The surface our binder covers is mostly helical: a stretch of hydrophobic side chains interspersed with glutamates and amides, with a short polar loop at one edge. It belongs to phage tail assembly chaperone G from Clostridium cadaveris, and the binder is a nanobody. Every structure and binding outcome we discuss comes from computer prediction rather than measurement.

Here is the target: MKITINNKEYKSVKMTRKYYKIYMEAFKQLENKEMYEDDDLDLMIKILVKLYDNNFTEDDINNELSVYEIVYNFMMLQENELLELNKKIEKAQKAFQKSKQ

And here is the starting nanobody, which we number sequentially along the chain: QVQLVETGGGLVQAGGSLRLSCAASGRSISNLIMAWFRQAPGTEREFVALIFRSGTTLYADSVKGRFVISRDNDKNMAYLQMNSLKSEDTAIYYCGARSLFELGNVKSASIYEYWGQGTQVTVSS

Here is the predicted structure of the unmutated complex.
């Protein structure tokens, strides 16, 4: 996953079980909300800083990203992991089918 | 808490097109994965297409290049444009959604929490 802040591009950490646990604890608090309050945005910002290895600060996000961009980048961490998992599942299934021919 | 209603099914000649709509109510689809599955008599429900909240799409190999899934979060709608229809596309088409991004096989019907009633698509020769 990549995020652009102040014209600089950053790459997210590998989603190890450690980072996945941190992310999912935050995600579960937010999953059924239709409207995000300031505390919800604060939580998203803290998680973004952690999942980008502290290569930028909360102040960088607060000053440079829109509310839409904060929510978008937080949610894309989950979506990207799910997409990559399913690419690997499909690759493995196709390889297994070919080995049985 | 999400109700899904499919429309746009019907009878169409092979080579023709149909556009299916999925209207959601009770909750915004903005944080949902939206998908289409289909079921022909005597078969299990088969993955057709899905669309992530970002707009990223996945398709079954059998429909790639012919079907286009889309979403309109402002209207709370998902769509399936079906082109170059074949007799093999005859099925009941179901709109599905999931409210959680749990890790799993997104092409499996079992992970979808919400389903519509289905709409019949019949492709005649």
């Amino acid at each position: 996953m990549k995020i652009t802040i102040n014209n600089k591009e950053y790459k997210s950490v590998k989603m190890t079980r450690k980072y996945y646990k941190i992310y999912m604890e935050a995600f579960k608090q937010l999953e059924n909300k239709e409207m995000y309050e300031d505390d919800d945005l604060d939580l998203m910002i803290k998680i973004l800083v952690k999942l980008y290895d502290n290569n930028f600060t909360e102040d960088d996000i607060n000053n440079e990203l829109s509310v839409y961009e904060i929510v978008y980048n937080f949610m894309m961490l989950q979506e990207n992991e799910l997409l990559e998992l399913n690419k690997k599942i499909e690759k493995a299934q196709k390889a297994f089918q070919k080995s049985k021919q | 808490q999400v109700q899904l209603v499919e429309t746009g099914g019907g009878l169409v000649q092979a080579g023709g097109s149909l556009r299916l709509s999925c209207a959601a109510s009770g909750r915004s689809i903005s944080n949902l994965i939206m998908a289409w599955f289909r079921q022909a008599p005597g078969t299990e429900r088969e993955f057709v297409a899905l669309i992530f909240r970002s707009g990223t799409t996945l398709y079954a190999d059998s429909v790639k290049g012919r079907f286009v899934i889309s979403r309109d979060n402002d209207k709370n709608m998902a769509y399936l444009q079906m082109n170059s229809l074949k007799s093999e596309d005859t099925a009941i088409y179901y709109c599905g959604a999931r409210s959680l991004f749990e890790l799993g096989n997104v092409k499996s019907a079992s992970i979808y929490e919400y389903w519509g009633q289905g709409t019949q698509v019949t492709v005649s020769s």

At the outset, CDR1 reaches the target's loop around Asn32, CDR2 lies on the helix from Met75 to Leu83, and CDR3 spans from the target's Phe27 to its Glu90. Each round edits the running best, and edited residues always belong to the binder.

## Round 1

We begin in CDR1 with Arg27 to Tyr and Ser28 to Pro. The arginine hydrogen-bonds to the target's Asn32 and Glu31 backbone, while the serine grazes Glu34. Once this variant is considered, binding is expected to decrease relative to the starting design, which we keep.

Tyr27 retains only the Asn32 bond, and Pro28 rests on Glu34. The lost bond or proline's rigidity could be responsible.

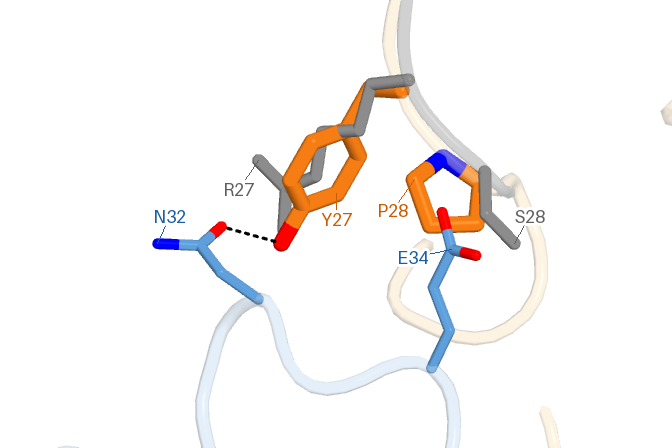
Arg27 to Tyr and Ser28 to Pro near Asn32 and Glu34, with the old binder laid onto the new pose, old side chains gray, new ones orange and target residues blue. Dashes in these pictures mark polar contacts in a single prediction; the description keeps to bonds found in a majority of the models.

## Round 2

Next is Val106 to Ser, in CDR3. The valine lies against the target's Asn86 and hydrogen-bonds to it through the backbone. With this edit applied, predicted binding is greatly reduced, so the valine stays.

No reliable pose emerges. Serine has the same backbone, which suggests that valine's nonpolar bulk is what matters here.

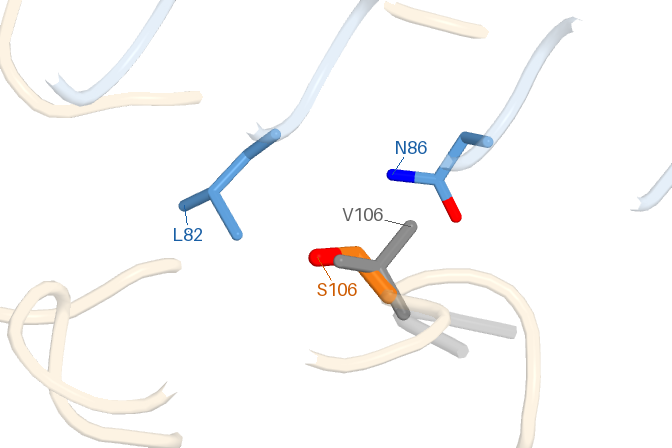
Val106 to Ser, beside the target's Leu82 and Asn86.

## Round 3

Now we pair Arg53 to Phe, in CDR2, with Val106 to Ile. The arginine leans on the target's Met75, and the valine on Asn86. This binder is a stronger predicted hit and becomes the running best.

Phe53 spreads across the target's Tyr72, Met75, Met76 and Glu79, while Ile106 repeats valine's contacts. Binder Arg27 loses its bond to Asn32. An aromatic ring plausibly suits that tyrosine and methionine patch, though this round cannot separate the edits.

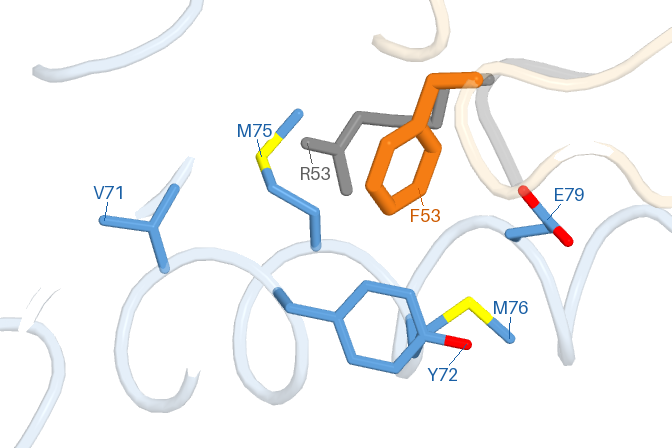
Arg53 to Phe, with the target's Val71, Tyr72, Met75, Met76 and Glu79.

## Round 4

Take Phe52 to Tyr with Leu100 to Phe. In CDR2, Phe52 covers the target's Glu79, Leu82 and Leu83; in CDR3, Leu100 touches its Phe27 and makes a backbone hydrogen bond to Gln78. For this variant, binding is expected to fall sharply, and we drop both edits.

The binder cannot be placed with confidence. Both edits enlarge side chains already against the target, so crowding is a reasonable guess.

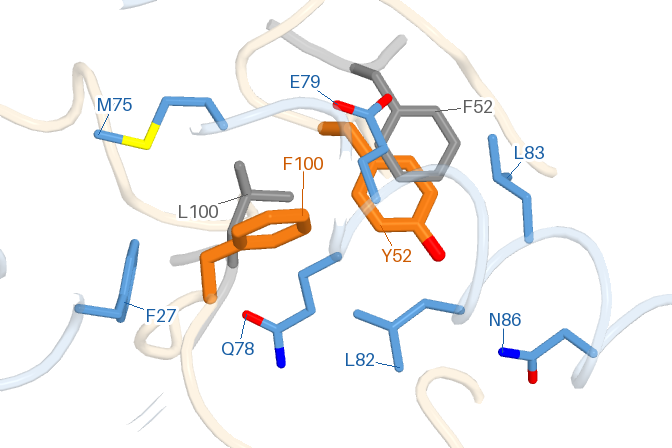
Leu100 to Phe and Phe52 to Tyr, near the target's Phe27, Gln78, Glu79, Leu82 and Leu83.

## Round 5

Here we try Phe52 to Leu, at that same patch, with Ile106 to Val, beside the target's Asn86. With these applied, predicted binding is enhanced, and both carry forward.

Leu52 keeps the target's Glu79 and Leu83, while Leu82 now meets Val106. Nearby, binder Phe53 trades packing on Glu79 for a backbone hydrogen bond, and Thr56 gives up its Glu79 bond and replaces Leu58 against Leu83. A smaller hydrophobic residue may let CDR2 settle more comfortably on the helix.

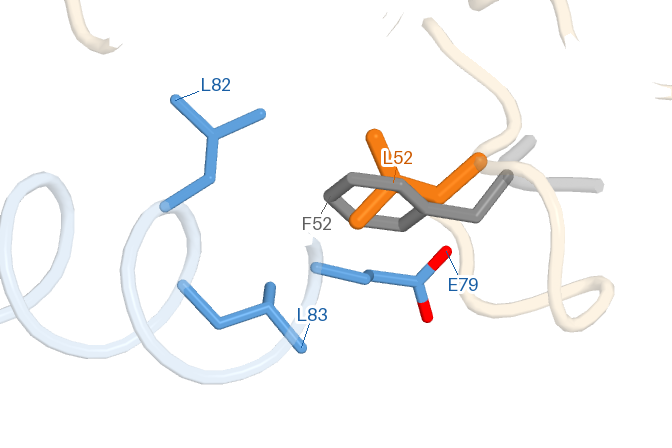
Phe52 to Leu, with the target's Glu79, Leu82 and Leu83.

## Round 6

Now comes Val106 to Ile alone, where valine touches the target's Leu82 and Asn86. The result is a comparable predicted hit, and we retain valine.

Isoleucine keeps the Asn86 contacts but not Leu82. Either branched hydrophobic residue seems to serve, which points to Leu52 as the source of round 5's gain and, less directly, to Phe53 in round 3.

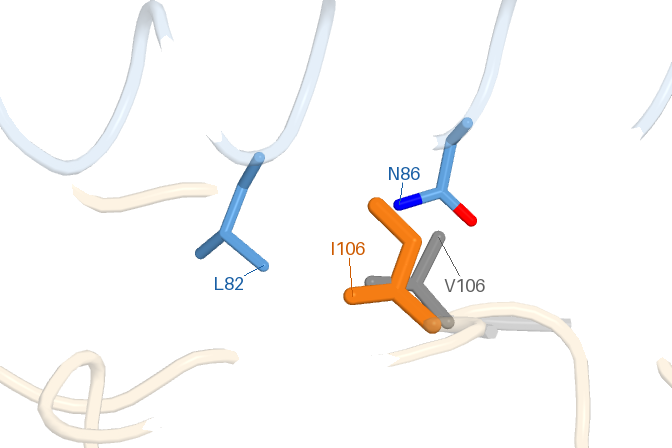
Val106 to Ile, beside the target's Leu82 and Asn86.

## Round 7

Consider Leu32 to Tyr, in CDR1, with Glu102 to Lys, in CDR3. The leucine has no persistent target contact, and the glutamate only brushes the target's Gln78 and Leu82. Binding is expected to decrease relative to the running best, so neither edit stays.

Neither replacement gains a contact. Binder Phe101 leaves the target's Lys28 and picks up Met75, and Arg27 regains Asn32, but these shifts offer no clear explanation.

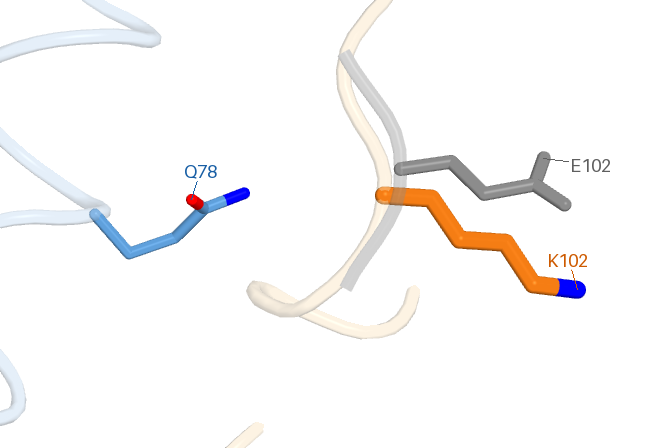
Glu102 to Lys, near the target's Gln78.

## Round 8

This round combines Phe53 to Lys and Phe101 to Leu. Phe53 covers the target's Tyr72, Met75 and Met76. Phe101, in CDR3, lies on its Met24, Phe27, Lys28 and Glu31, with a backbone bond to Gln78. With both applied, predicted binding is much reduced, and the rings stay.

Lys53 hydrogen-bonds to the target's Tyr36 but abandons the hydrophobic patch. Leu101 loses Met24 and the Gln78 bond, and neighboring Leu100 loses packing too. New polar contacts apparently cannot replace that coverage, though we cannot divide the blame.

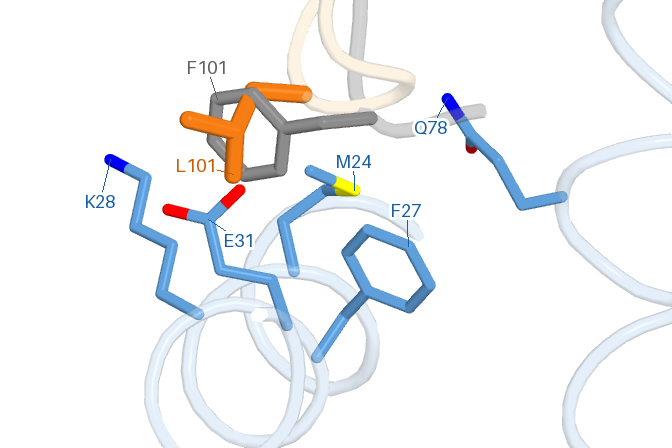
Phe101 to Leu, with the target's Met24, Phe27, Lys28, Glu31 and Gln78.

## Round 9

We take Glu102 to Lys by itself, starting from those light touches on the target's Gln78 and Leu82. This is a weaker predicted hit, and glutamate remains.

The lysine just reaches Leu82, and binder Phe101 again leaves the target's Lys28. So this edit could account for round 7. Although the target is rich in glutamates, the added positive charge finds no partner; perhaps Glu102 helps shape CDR3.

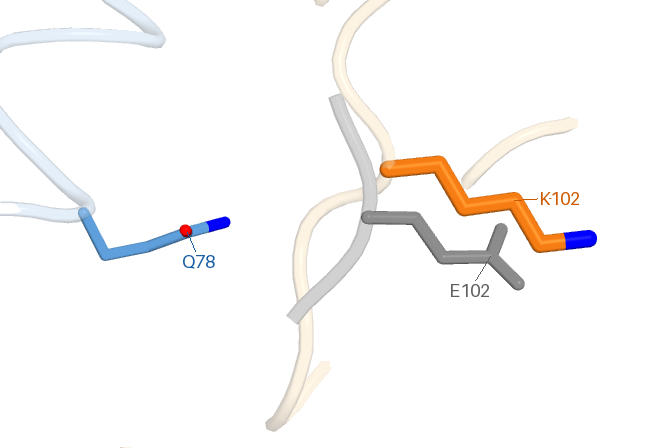
Glu102 to Lys on its own, near the target's Gln78.

## Round 10

Next come Leu52 to Gln and Leu100 to His. The first leucine rests on the target's Glu79 and Leu83, the second on Gln78 and Glu79. With this variant, binding is expected to drop steeply, so we keep the leucines.

There is no trustworthy pose to inspect. Polar groups are costly to bury without well-placed partners, which may be the trouble at either site.

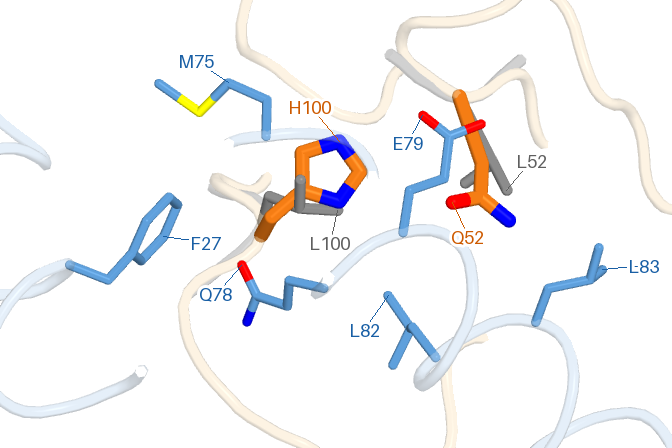
Leu100 to His and Leu52 to Gln, near the target's Gln78, Glu79, Leu82 and Leu83.

## Round 11

Within CDR3, we try Phe101 to Trp and Val106 to Gln. The phenylalanine sits by the target's Phe27, the valine on Leu82 and Asn86. With these applied, predicted binding is severely reduced, and both are discarded.

The pose is too uncertain to read. Tryptophan may be oversized, or glutamine may share serine's apparent problem at 106, being polar where nonpolar packing is favored.

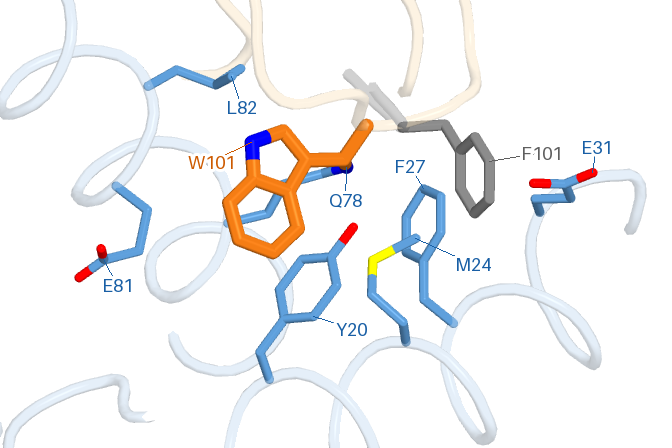
Phe101 to Trp, among target residues including Tyr20, Met24, Phe27 and Gln78.

## Round 12

Now we have Asn31 to Ile and Gly104 to Ala. The CDR1 asparagine skims the target's Glu31, Lys33 and Tyr36, while the CDR3 glycine's backbone bonds to Asn86. The predicted hit is comparable, and the running best stands.

Ile31 reaches the target's Met75, and Ala104 preserves the backbone bond. There seems to be room for both, without a net benefit.

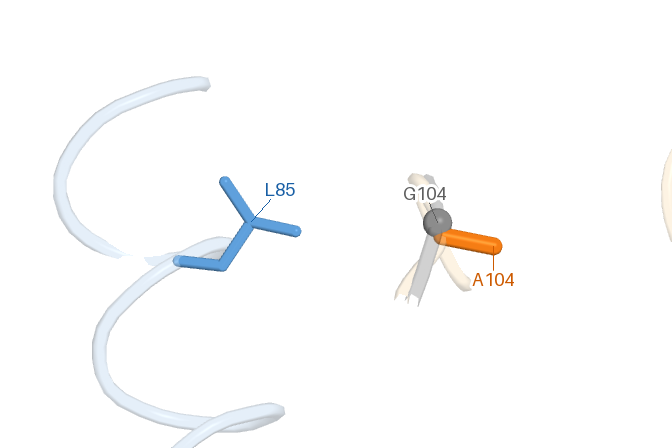
Gly104 to Ala, beside the target's Leu85.

## Round 13

The edit here is Ser30 to Ile, at a CDR1 position with no lasting target contact. Binding is expected to stay level, and we keep serine.

Isoleucine finds no partner either, and binder Arg27 slips off the target's Glu34. Hydrophobic bulk presumably adds little when it has nothing to lie against.

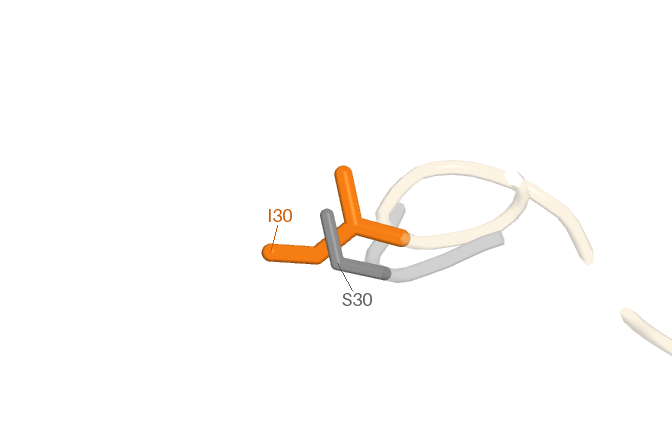
Ser30 to Ile, with no target residue close enough to draw.

## Round 14

We pair Arg27 to Lys with Leu52 to Ser. The arginine now lies against the target's Glu34, and the leucine against Glu79 and Leu83. With these applied, predicted binding is reduced, so neither carries forward.

Lys27 has no stable contact. Ser52 hydrogen-bonds to Glu79 but loses Leu83, likely a poor exchange, although the lysine may also contribute.

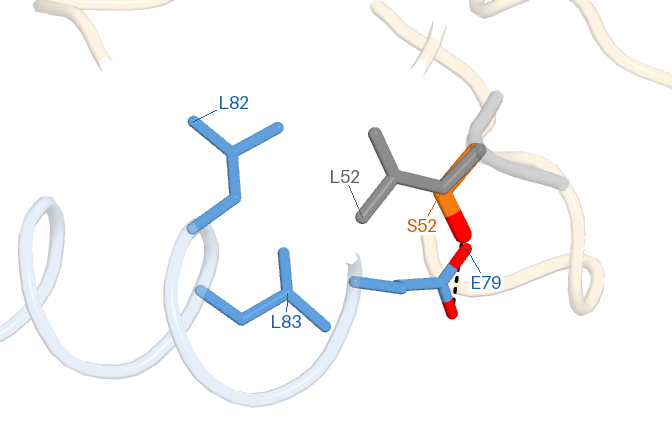
Leu52 to Ser, with the target's Glu79, Leu82 and Leu83.

## Round 15

Next are Ser54 to Tyr and Glu102 to Gln. This CDR2 serine touches the target's Met76 and hydrogen-bonds to Glu79 through both backbone and side chain; Glu102 grazes Gln78 and Leu82. The variant is a far weaker predicted hit, and we set it aside.

Tyr54 reaches the target's Tyr68, Tyr72 and Met75, but both Glu79 bonds vanish, and binder Phe53 loses Tyr72. Gln102 touches as lightly as before. The large ring probably disrupts a close polar fit, though removing the charge at 102 could matter too.

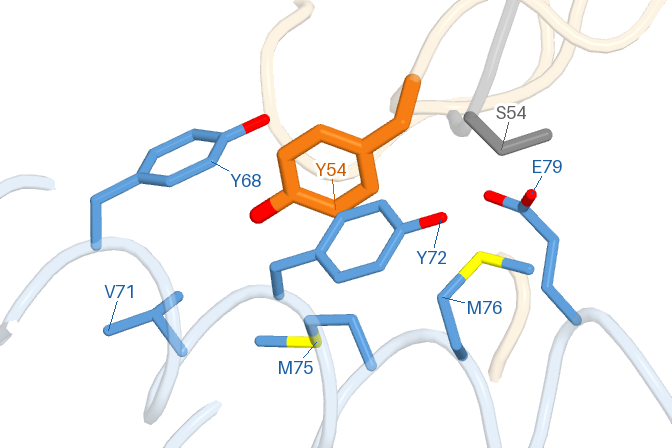
Ser54 to Tyr, with the target's Tyr68, Val71, Tyr72, Met75, Met76 and Glu79.

## Round 16

Back in CDR1, we try Ser28 to Tyr, where serine just meets the target's Glu34. Binding is expected to match the running best, which stays unchanged.

The ring lies against Glu34, but covering a charged residue at the interface's edge seems to be worth little.

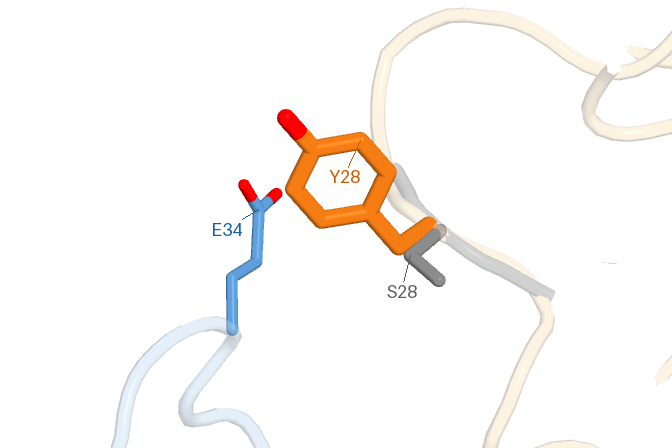
Ser28 to Tyr, beside the target's Glu34.

## Round 17

Now we combine Arg27 to Tyr and Leu52 to Gly, at the contacts with the target's Glu34 and with its Glu79 and Leu83, respectively. With both applied, predicted binding is drastically reduced, and we keep neither.

No dependable pose results. Tyr27 still allowed one in round 1, so suspicion leans toward glycine, which removes the side chain at 52 and loosens the backbone.

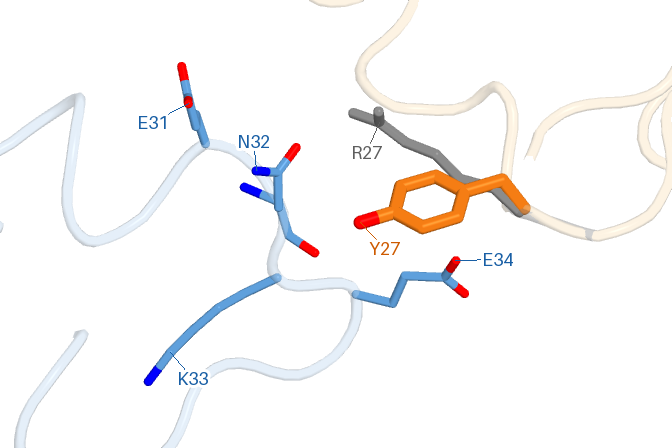
Arg27 to Tyr, laid onto the earlier design's pose, near the target's Glu31, Asn32, Lys33 and Glu34.

## Round 18

Take Ser28 to Trp with Leu103 to Phe. The serine grazes the target's Glu34, and the CDR3 leucine nestles against Tyr20, Glu81 and Leu82. This binder is a weaker predicted hit, so both edits are dropped.

Trp28 packs against Glu34 and hydrogen-bonds to it. Phe103 adds the target's Leu85, while binder Phe101 loses Lys28. Since position 28 tolerates tyrosine, the ring at 103 may be nudging CDR3, but the added contacts leave the decline unexplained.

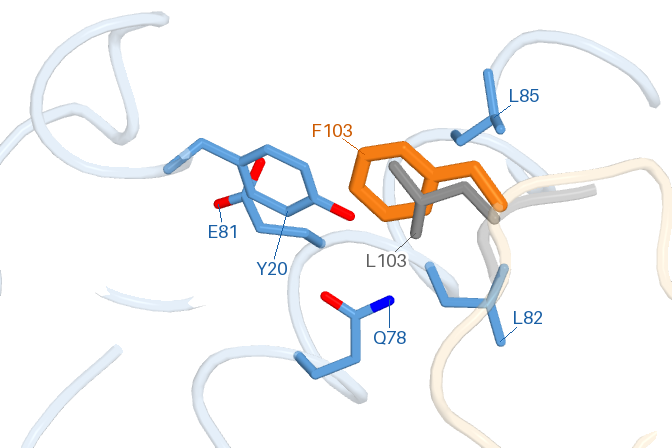
Leu103 to Phe, with the target's Tyr20, Gln78, Glu81, Leu82 and Leu85.

## Round 19

Here the edit is Ile111 to Glu, at a CDR3 position without sustained target contact. Once this variant is considered, binding is expected to increase, and it becomes the running best.

The glutamate makes no steady contact either. Binder Arg27 regains the target's Asn32, Leu100 gains Met75, and Phe101 gains Leu30 while losing Met24, Lys28 and its Gln78 bond. The effect appears indirect, perhaps through CDR3's shape, and the contacts do not establish why.

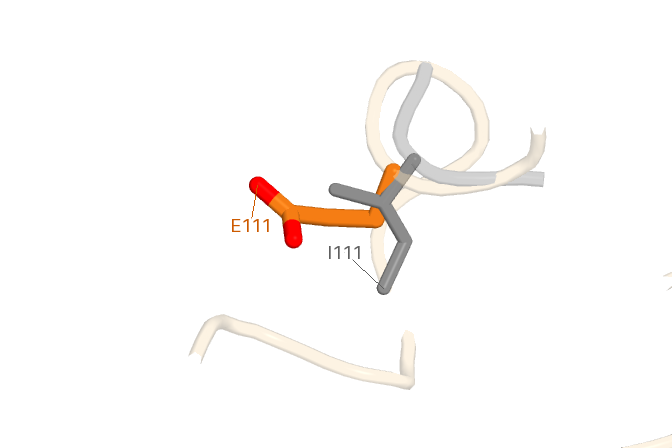
Ile111 to Glu, with no target residue near enough to draw.

## What this target wants

The overall best carries Phe52 to Leu, Arg53 to Phe and Ile111 to Glu. It is predicted to bind far better than the start, with a confidently modelled interface.

Its sequence is: QVQLVETGGGLVQAGGSLRLSCAASGRSISNLIMAWFRQAPGTEREFVALILFSGTTLYADSVKGRFVISRDNDKNMAYLQMNSLKSEDTAIYYCGARSLFELGNVKSASEYEYWGQGTQVTVSS

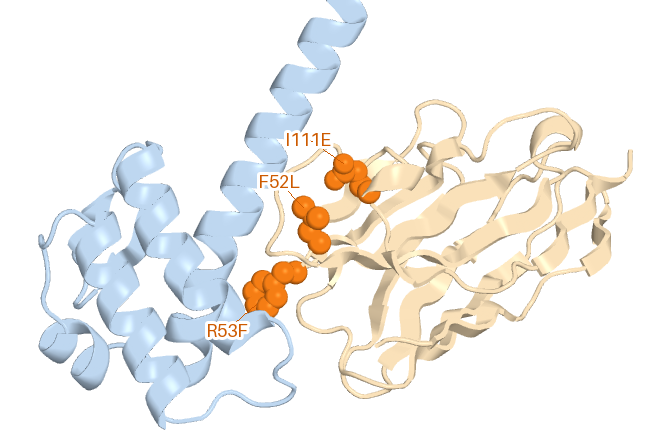
The whole final complex, with the target pale blue, the binder pale orange and side chains that differ from the start as orange spheres.

In CDR2, the predictions favor a medium hydrophobic residue at 52 against the target's Leu83, an aromatic ring at 53 over Tyr72 and Met75, and a small serine at 54, joining Thr56 in hydrogen-bonding to Glu79.

In CDR3, they favor keeping Leu100, Phe101 and Leu103 against the surface formed by the target's Tyr20, Phe27, Met75, Gln78 and Leu82, although these were only edited in pairs. Valine or isoleucine suits 106, whose backbone, like Gly104's, bonds to the target's Asn86. The untested Lys107 forms a salt bridge with the target's Glu90. Glutamate is favored at 102 and 111 despite little or no direct contact.

In CDR1, they favor retaining Arg27 at the target's loop, while extra bulk at 28 or 30 brings no predicted gain. They argue against serine at 106 and lysine at 102 and, more tentatively, against polar residues or glycine at 52 and larger side chains at 54, 100, 101 and 103.